# Edits to a nanobody against a bacterial copper-binding protein

The starting design is a 125-residue nanobody (VHH) that sits against a copper-binding protein from Alphaproteobacteria, using all three CDR loops and part of its framework. All structures and outcomes here are computed, and none has been measured.

Target sequence: MKFAFALVASLAIVGAAQAQDHGGHGGHAGHEASAAAVEGIGVVRAIDAKKASITINHEPIKALNWPQMTMPFKVSDPAVLANVKVGAKVRFTLKDKKITAIRPF

Starting design: QVQLVESGGGSVQAGGSLRLSCAASGRTSSILSVAWFRQAPGKERENVAVIAWSSGSTYYAESVKGRFTISRDNAKNTVYLQMNSLKPEDTAVYYCAALNFDPDSDDDDDWNEYWGQGTQVTVSS

The two are predicted to dock like this:
């Protein structure tokens, strides 16, 4: 059982194939239906370019049932960090525990 | 590593109350959030409530809003789920889970999930 991402993954990918639907239900989908993308908004608190990691104090993320909290994330491509600064308000895309896109708000 | 132990489950009549406890030990200073999940027989696991460790911000599932309260005792590293106005539909195994900051975890993740063993709640009509 996965705490955060298994619920998201079961919804978006299987809009047709399985009984899962939106990223809020969870399921047996960690192997194939785990690809749902989730949007977030927050303020950058730290960047660790060597670890390809960014820490964000994010607003609630409804698709994940997450309240506001400060979370470290890995990025899928270190290049997404090139135009991001500590203190910036950003919009980001989260997929499979990694940020795949990030831009200033 | 974080270890989680649930307690406080049991049987109660509809309309009654129970309080579940989730005692955390180990690397508790690295906890980011704690959640309660539940799973009834033949149903998918569902998130019931979440509390962010540093901010105290909370989330509740619509099915429990106004009846359940998640809270935290920082001195004891314990999270509670107060369950009031219980219904037969609340019958399930309740799990606590922690999302922890672990910069040395495998697969490039900075965080990991830890789960308790679960505690049974049975609400009879």
């Amino acid at each position: 059982m996965k705490f955060a991402f298994a619920l998201v993954a079961s919804l978006a990918i299987v809009g047709a194939a399985q009984a899962q639907d939106h990223g809020g239900h969870g399921g047996h989908a960690g192997h194939e239906a785990s690809a749902a993308a989730v949007e977030g908004i927050g303020v950058v608190r730290a960047i660790d370019a060597k670890k390809a990691s960014i820490t964000i104090n994010h607003e609630p993320i409804k698709a994940l049932n997450w309240p506001q909290m400060t979370m470290p994330f890995k990025v899928s491509d270190p290049a997404v960090l090139a135009n991001v600064k500590v203190g910036a308000k950003v919009r980001f895309t989260l997929k499979d525990k990694k940020i795949t896109a990030i831009r200033p708000f | 590593q974080v270890q989680l132990v649930e307690s406080g489950g049991g049987s109660v009549q509809a309309g009654g109350s129970l309080r579940l406890s989730c005692a955390a030990s180990g690397r508790t200073s690295s906890i980011l959030s704690v959640a309660w999940f539940r799973q009834a027989p033949g149903k998918e696991r569902e998130n019931v409530a979440v509390i962010a460790w540093s901010s105290g911000s909370t989330y509740y599932a619509e099915s429990v809003k106004g009846r359940f309260t998640i809270s935290r005792d920082n001195a004891k590293n314990t999270v509670y789920l107060q369950m009031n106005s219980l219904k037969p539909e609340d019958t399930a195994v309740y799990y606590c889970a922690a999302l922890n900051f672990d910069p040395d975890s495998d697969d490039d993740d900075d965080w990991n999930e830890y789960w308790g063993q679960g505690t049974q709640v049975t609400v009879s009509s």

Numbering is sequential along each chain, with no antibody scheme applied. Residues belong to the binder unless assigned to the target.

CDR2 and framework Asn47 lie along target residues Asn65 to Met69, while Leu32 of CDR1 rests on target Met71 and Pro72. In CDR3, Trp111 packs against target Phe5, Met71, Pro72 and Lys97, and Asp109 and Asp110 form salt bridges with target Lys97 and Lys74, respectively. Glu113 and framework Trp115 meet the target's N-terminal segment.

## 1. Candidate S33W, S57L, W111L

S33W, S57L and W111L together are predicted to bind far more weakly than the starting design. Ser33 in CDR1 and Ser57 in CDR2 only graze the target, whereas Trp111 packs broadly and hydrogen-bonds to the backbone of target Pro72. The variant cannot be placed on the target with confidence, so there are no new contacts to interpret, and no single edit can be blamed. The starting design is kept.

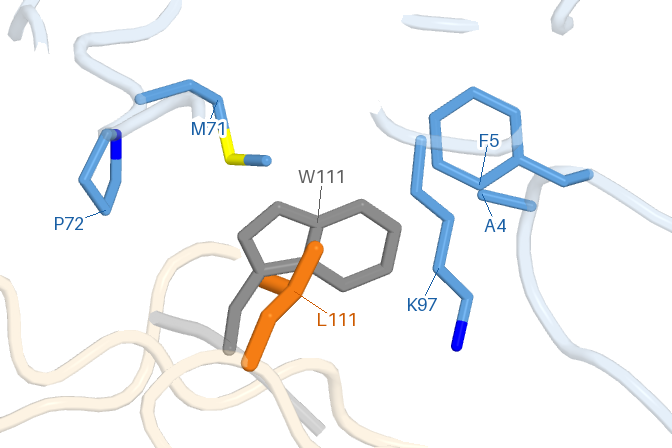
W111L, with the variant laid onto the earlier pose near target Phe5, Met71, Pro72 and Lys97; close-ups show old side chains in gray, new ones in orange and target residues in blue. The close-ups each come from a single predicted structure, whose polar contacts are dashed; the text follows the consensus of the predictions, so the two can differ.

## 2. Candidate A35L

Introducing A35L lowers the predicted affinity. Ala35 in CDR1 has no stable contact, while leucine reaches target Phe3. The pose shifts, and although Asp108 gains a salt bridge with target Lys98, Leu32 leaves target Pro72. The rearrangement may cost more than the added packing returns. Ala35 stays.

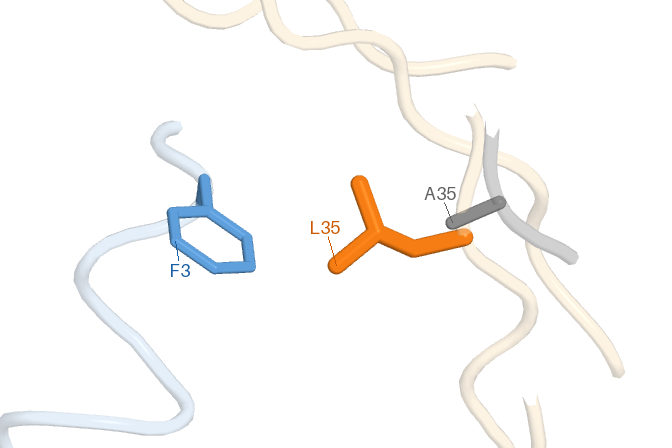
A35L beside target Phe3.

## 3. Candidate F101M, D110Y, E113I

Given F101M, D110Y and E113I in CDR3, the binder is expected to bind less well. Met101 packs on target Pro72 as phenylalanine does. Tyr110 trades the salt bridge for packing and backbone hydrogen bonds around target Lys74 and Lys97, while Ile113 loses glutamate's hydrogen bond to the backbone of target Ala4. In the shifted pose, Ala52 leaves target Met69 and Trp111 loses its bond to target Pro72. These losses may outweigh the gains, and the set is dropped.

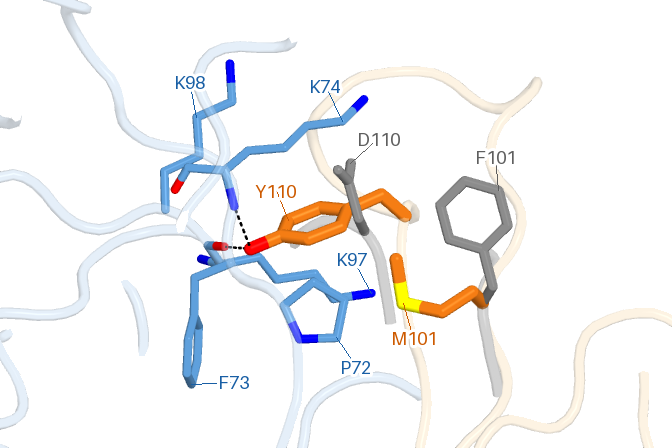
D110Y and F101M near target Pro72, Phe73, Lys74 and Lys97, with the old binder laid onto the new pose.

## 4. Candidate S55E

The S55E variant is predicted to bind the target better. Ser55 in CDR2 hydrogen-bonds to the backbone of target Gln68. The longer glutamate packs on target Met69 and hydrogen-bonds to the backbone and side chain of target Thr70. As the pose shifts, Ser57 takes over the bond to target Gln68, so the benefit probably comes from extending the polar network along this strand. S55E is carried forward.

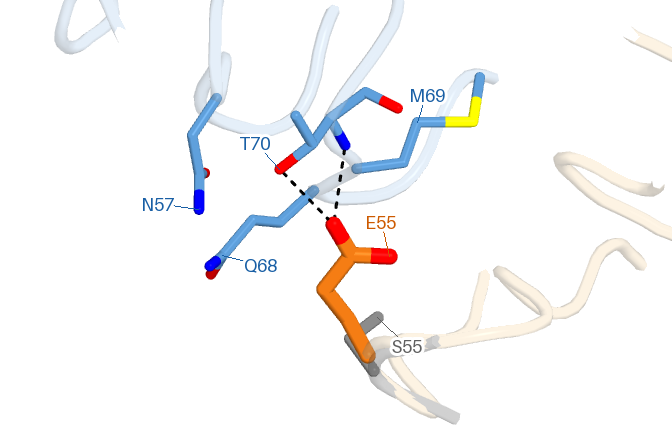
S55E among target Gln68, Met69 and Thr70.

## 5. Candidate S33A

With S33A, modelled binding is tighter than in the best design so far. Serine and alanine alike only brush target Phe5 and Met69. The pose adjusts, however, so that Ser57 packs on target Pro67 and Glu113 hydrogen-bonds to the backbone of target Phe5. Removing a hydroxyl beside nonpolar side chains may let the surfaces settle together. S33A joins S55E.

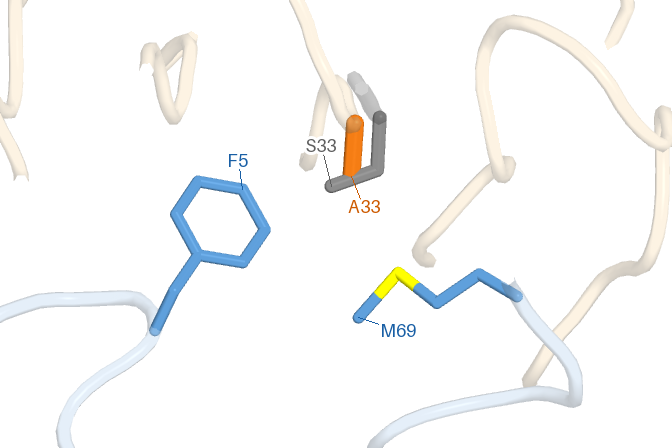
S33A near target Phe5 and Met69.

## 6. Candidate F101P

F101P and the best design so far are about equivalent in predicted binding. Phe101 packs on target Pro72, a contact that proline gives up, while framework Phe37 gains packing on target Phe5. Either the ring at 101 contributes little or the new contact compensates. The edit is not adopted.

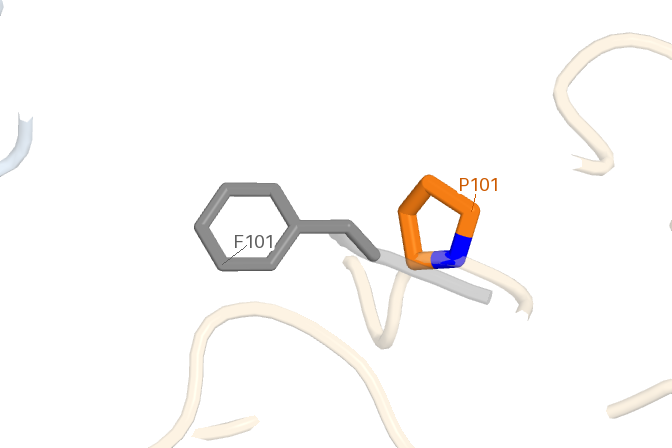
F101P, with the old binder laid onto the new pose and no target residue close enough to draw.

## 7. Candidate T58N

Introducing T58N leaves the computed affinity essentially unchanged. Threonine and asparagine each make only glancing contact with target Pro67, so this CDR2 position seems too peripheral for the polar swap to matter. Thr58 stays.

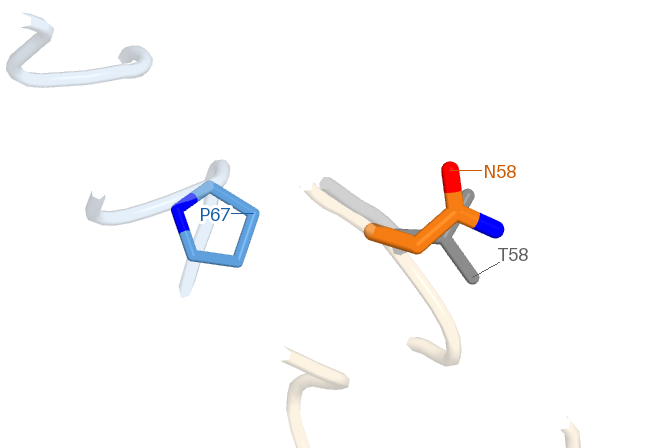
T58N beside target Pro67.

## 8. Candidate W111I

A binder given W111I is expected to bind about as well as before. Trp111 now packs on target Trp66, Met71, Phe73 and Lys97 and hydrogen-bonds to the backbone of target Pro72. Isoleucine packs only on target Phe5, which loses contact with Ala35 and Leu99, and Phe37 leaves target Ala4. The contacts do not explain why so much can be lost without penalty. Trp111 is retained.

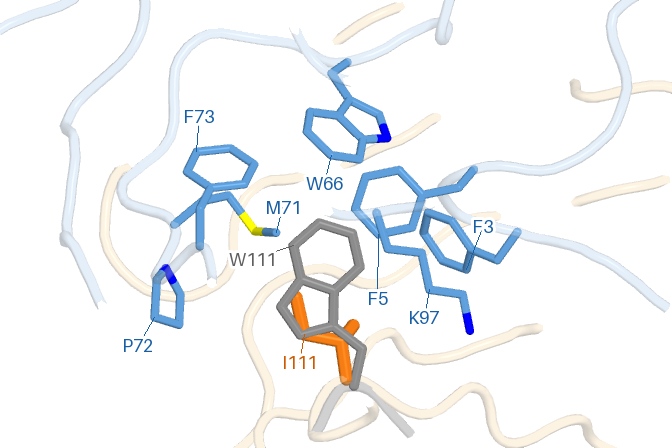
W111I among target Phe5, Trp66, Met71, Pro72, Phe73 and Lys97.

## 9. Candidate D110Q

The D110Q variant is predicted to bind about equally well. Neutral glutamine replaces aspartate's salt bridge to target Lys74 with packing on the same lysine. Surface ion pairs compete with water and often yield little net energy, which may apply here. Asp110 stays.

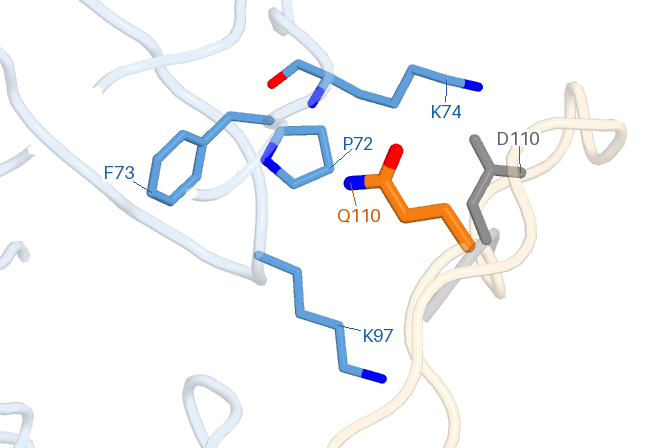
D110Q near target Pro72, Phe73, Lys74 and Lys97.

## 10. Candidate E55W

With E55W, modelled binding is less tight than in the best design so far. Tryptophan loses glutamate's packing on target Met69 and its hydrogen bonds to target Thr70, which the ring merely skims. This suggests that the site rewards a flexible hydrogen-bonding side chain more than bulk. Glu55 is kept.

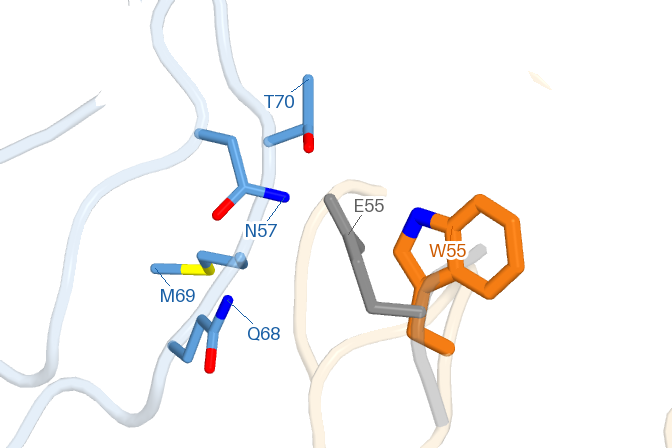
E55W among target Gln68, Met69 and Thr70.

## 11. Candidate L32N, L99I, P103E

L32N, L99I and P103E together give weaker predicted binding than the best design so far. Asn32 keeps target Met71 but loses Pro72, and Ile99 keeps target Phe5 but loses Phe3. Glu103 lacks the backbone hydrogen bond that proline makes to target Lys51. Ala33 gains target Met69, but Glu113 stops packing on target Ala4, and the salt bridge from Asp110 gives way to packing. Thinner hydrophobic contact may contribute, though the edits cannot be separated. None is kept.

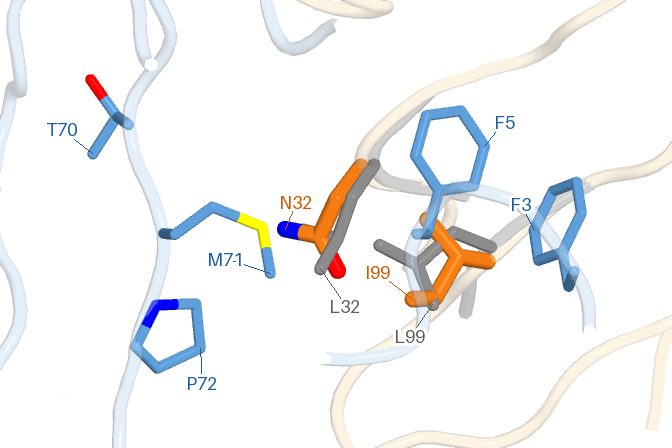
L32N and L99I near target Phe3, Phe5, Met71 and Pro72.

## 12. Candidate A35F

Introducing A35F has little effect on predicted affinity. Ala35, which now packs on target Phe5, gives way to a ring that reaches target Leu7 and Trp66. Meanwhile Phe37 and Glu113 lose their contacts with target Ala4, so gains and losses plausibly cancel. As with leucine in the starting design, extra size brings no benefit, and Ala35 stays.

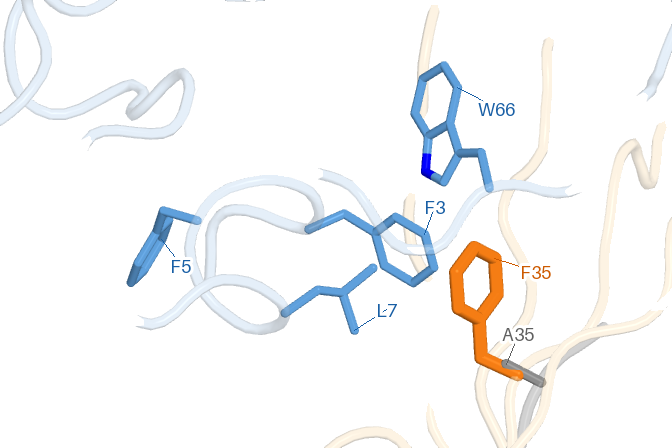
A35F among target Phe3, Phe5, Leu7 and Trp66.

## 13. Candidate D109G

If given D109G, the binder is expected to bind much as before. Glycine removes the salt bridge to target Lys97 and makes no lasting contact of its own. Like its neighbor at 110, this charge appears individually dispensable. The edit is not adopted.

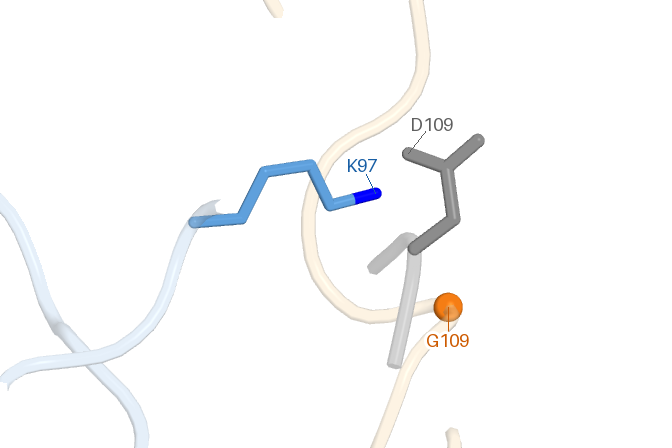
D109G near target Lys97.

## 14. Candidate Y59K

The Y59K variant is predicted to bind the target worse. Lysine still packs on target Asn65 and Pro67 but loses tyrosine's hydrogen bond to that asparagine. The missing bond is a likely cause, and a flexible charged chain may also cover the proline less well than a flat ring does. Tyr59 stays.

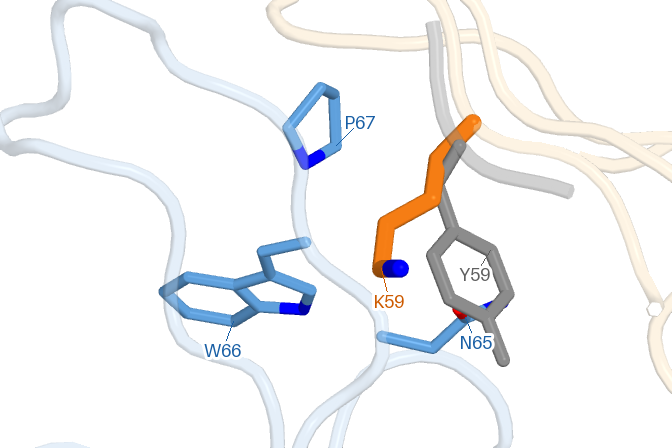
Y59K beside target Asn65, Trp66 and Pro67.

## 15. Candidate L32N, S54N, F101H

With L32N, S54N and F101H, modelled binding roughly matches the best design so far. Asn32 again loses target Pro72 and keeps Met71, but here it also hydrogen-bonds to the backbone of target Thr70. His101 preserves packing on target Pro72, position 54 makes no stable contact with either side chain, and Ala33 gains target Met69. Leucine at 32 therefore seems replaceable in this combination. The set is not adopted.

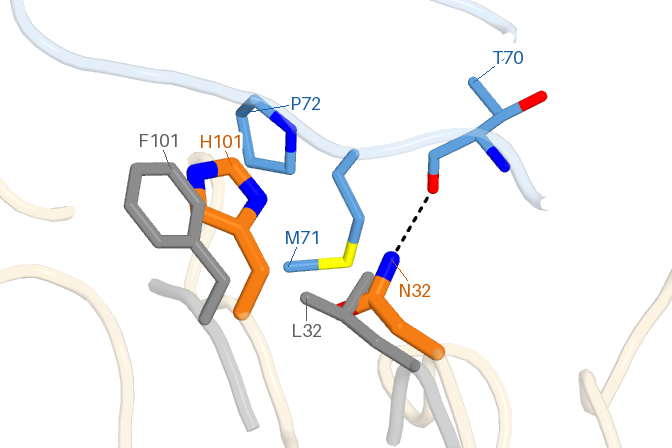
L32N and F101H near target Thr70, Met71 and Pro72.

## 16. Candidate L99R, D109L, D110L

Against the best design so far, L99R, D109L and D110L together are predicted to bind more weakly. Arg99 leaves target Phe3 and Phe5 for Trp66 and Met71, bringing a charge to a largely nonpolar patch. The leucines replace the salt bridges with packing around target Lys97 and Lys74. The pose shifts, parting Phe37 and Trp115 from target Ala4, and Trp111 from target Phe73. The new charge or the joint loss of the aspartates could be responsible, and the set is dropped.

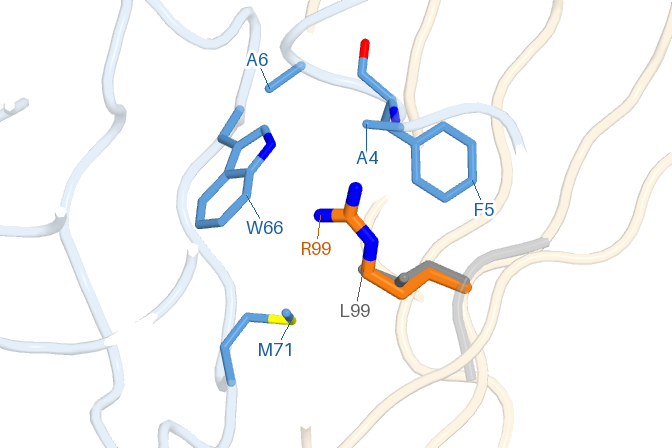
L99R near target Phe5, Trp66 and Met71, with the old binder laid onto the new pose.

## 17. Candidate S54N, N100S, P103T

Introducing S54N, N100S and P103T raises the predicted affinity. None of the new side chains holds a stable target contact, and Pro103's backbone hydrogen bond to target Lys51 disappears. Elsewhere, Ala33 gains target Met69 and the salt bridges change partners: Asp109 moves from target Lys97 to Lys51, and Asp110 from target Lys74 to Lys97. An indirect reshaping of CDR3 is plausible, but no single edit can be credited. All three are carried forward.

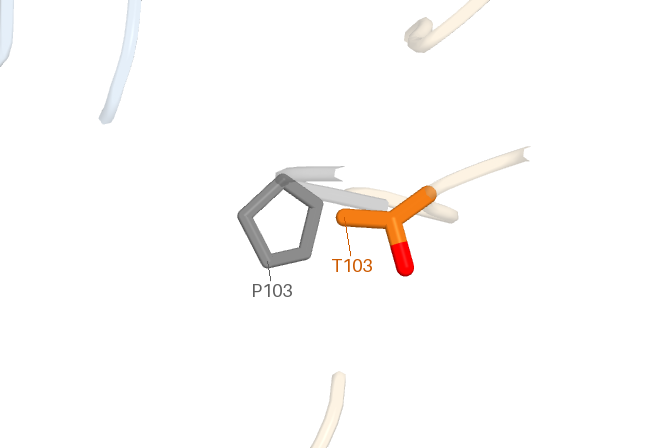
P103T, with the old binder laid onto the new pose and no target residue close enough to draw.

## The final design

The best design overall carries S33A, S54N, S55E, N100S and P103T. It is predicted to bind far better than the starting design, with a confidently modelled interface.

Final design: QVQLVESGGGSVQAGGSLRLSCAASGRTSSILAVAWFRQAPGKERENVAVIAWNEGSTYYAESVKGRFTISRDNAKNTVYLQMNSLKPEDTAVYYCAALSFDTDSDDDDDWNEYWGQGTQVTVSS

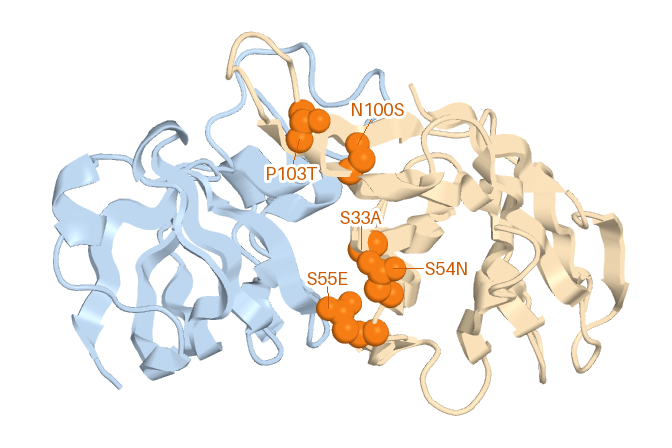
The final complex, with the target in pale blue, the binder in pale orange and side chains that differ from the start as orange spheres.

## What this target wants from a binder

The predictions most clearly favor hydrogen bonding from CDR2 along target residues Asn65 to Thr70. Glutamate at 55 reaches target Thr70, serine at 57 bonds to the backbone of target Gln68, and tyrosine at 59 bonds to target Asn65 while covering Pro67. Tryptophan at 55 and lysine at 59 are best avoided.

Beside target Met69 and Phe5, the predictions favor alanine over serine at 33 and give no reason to enlarge 35. Leu32, Leu99, Phe101 and Trp111 supply hydrophobic packing across target Phe5, Met71, Pro72 and their neighbors, while Glu113 bonds to the target's N-terminal backbone. Yet 101 and 111 each tolerate a smaller side chain, so extensive contact does not prove a residue essential. Leu99 and Glu113 are prudent to keep, although they were replaced only within combinations.

Aspartates at 109 and 110 complement the target's lysines, and either can be lost alone with little predicted cost. The predictions also favor Asn54, Ser100 and Thr103 as a set, despite their lack of stable contact. They argue against adding bulk that gains local packing while displacing established contacts elsewhere.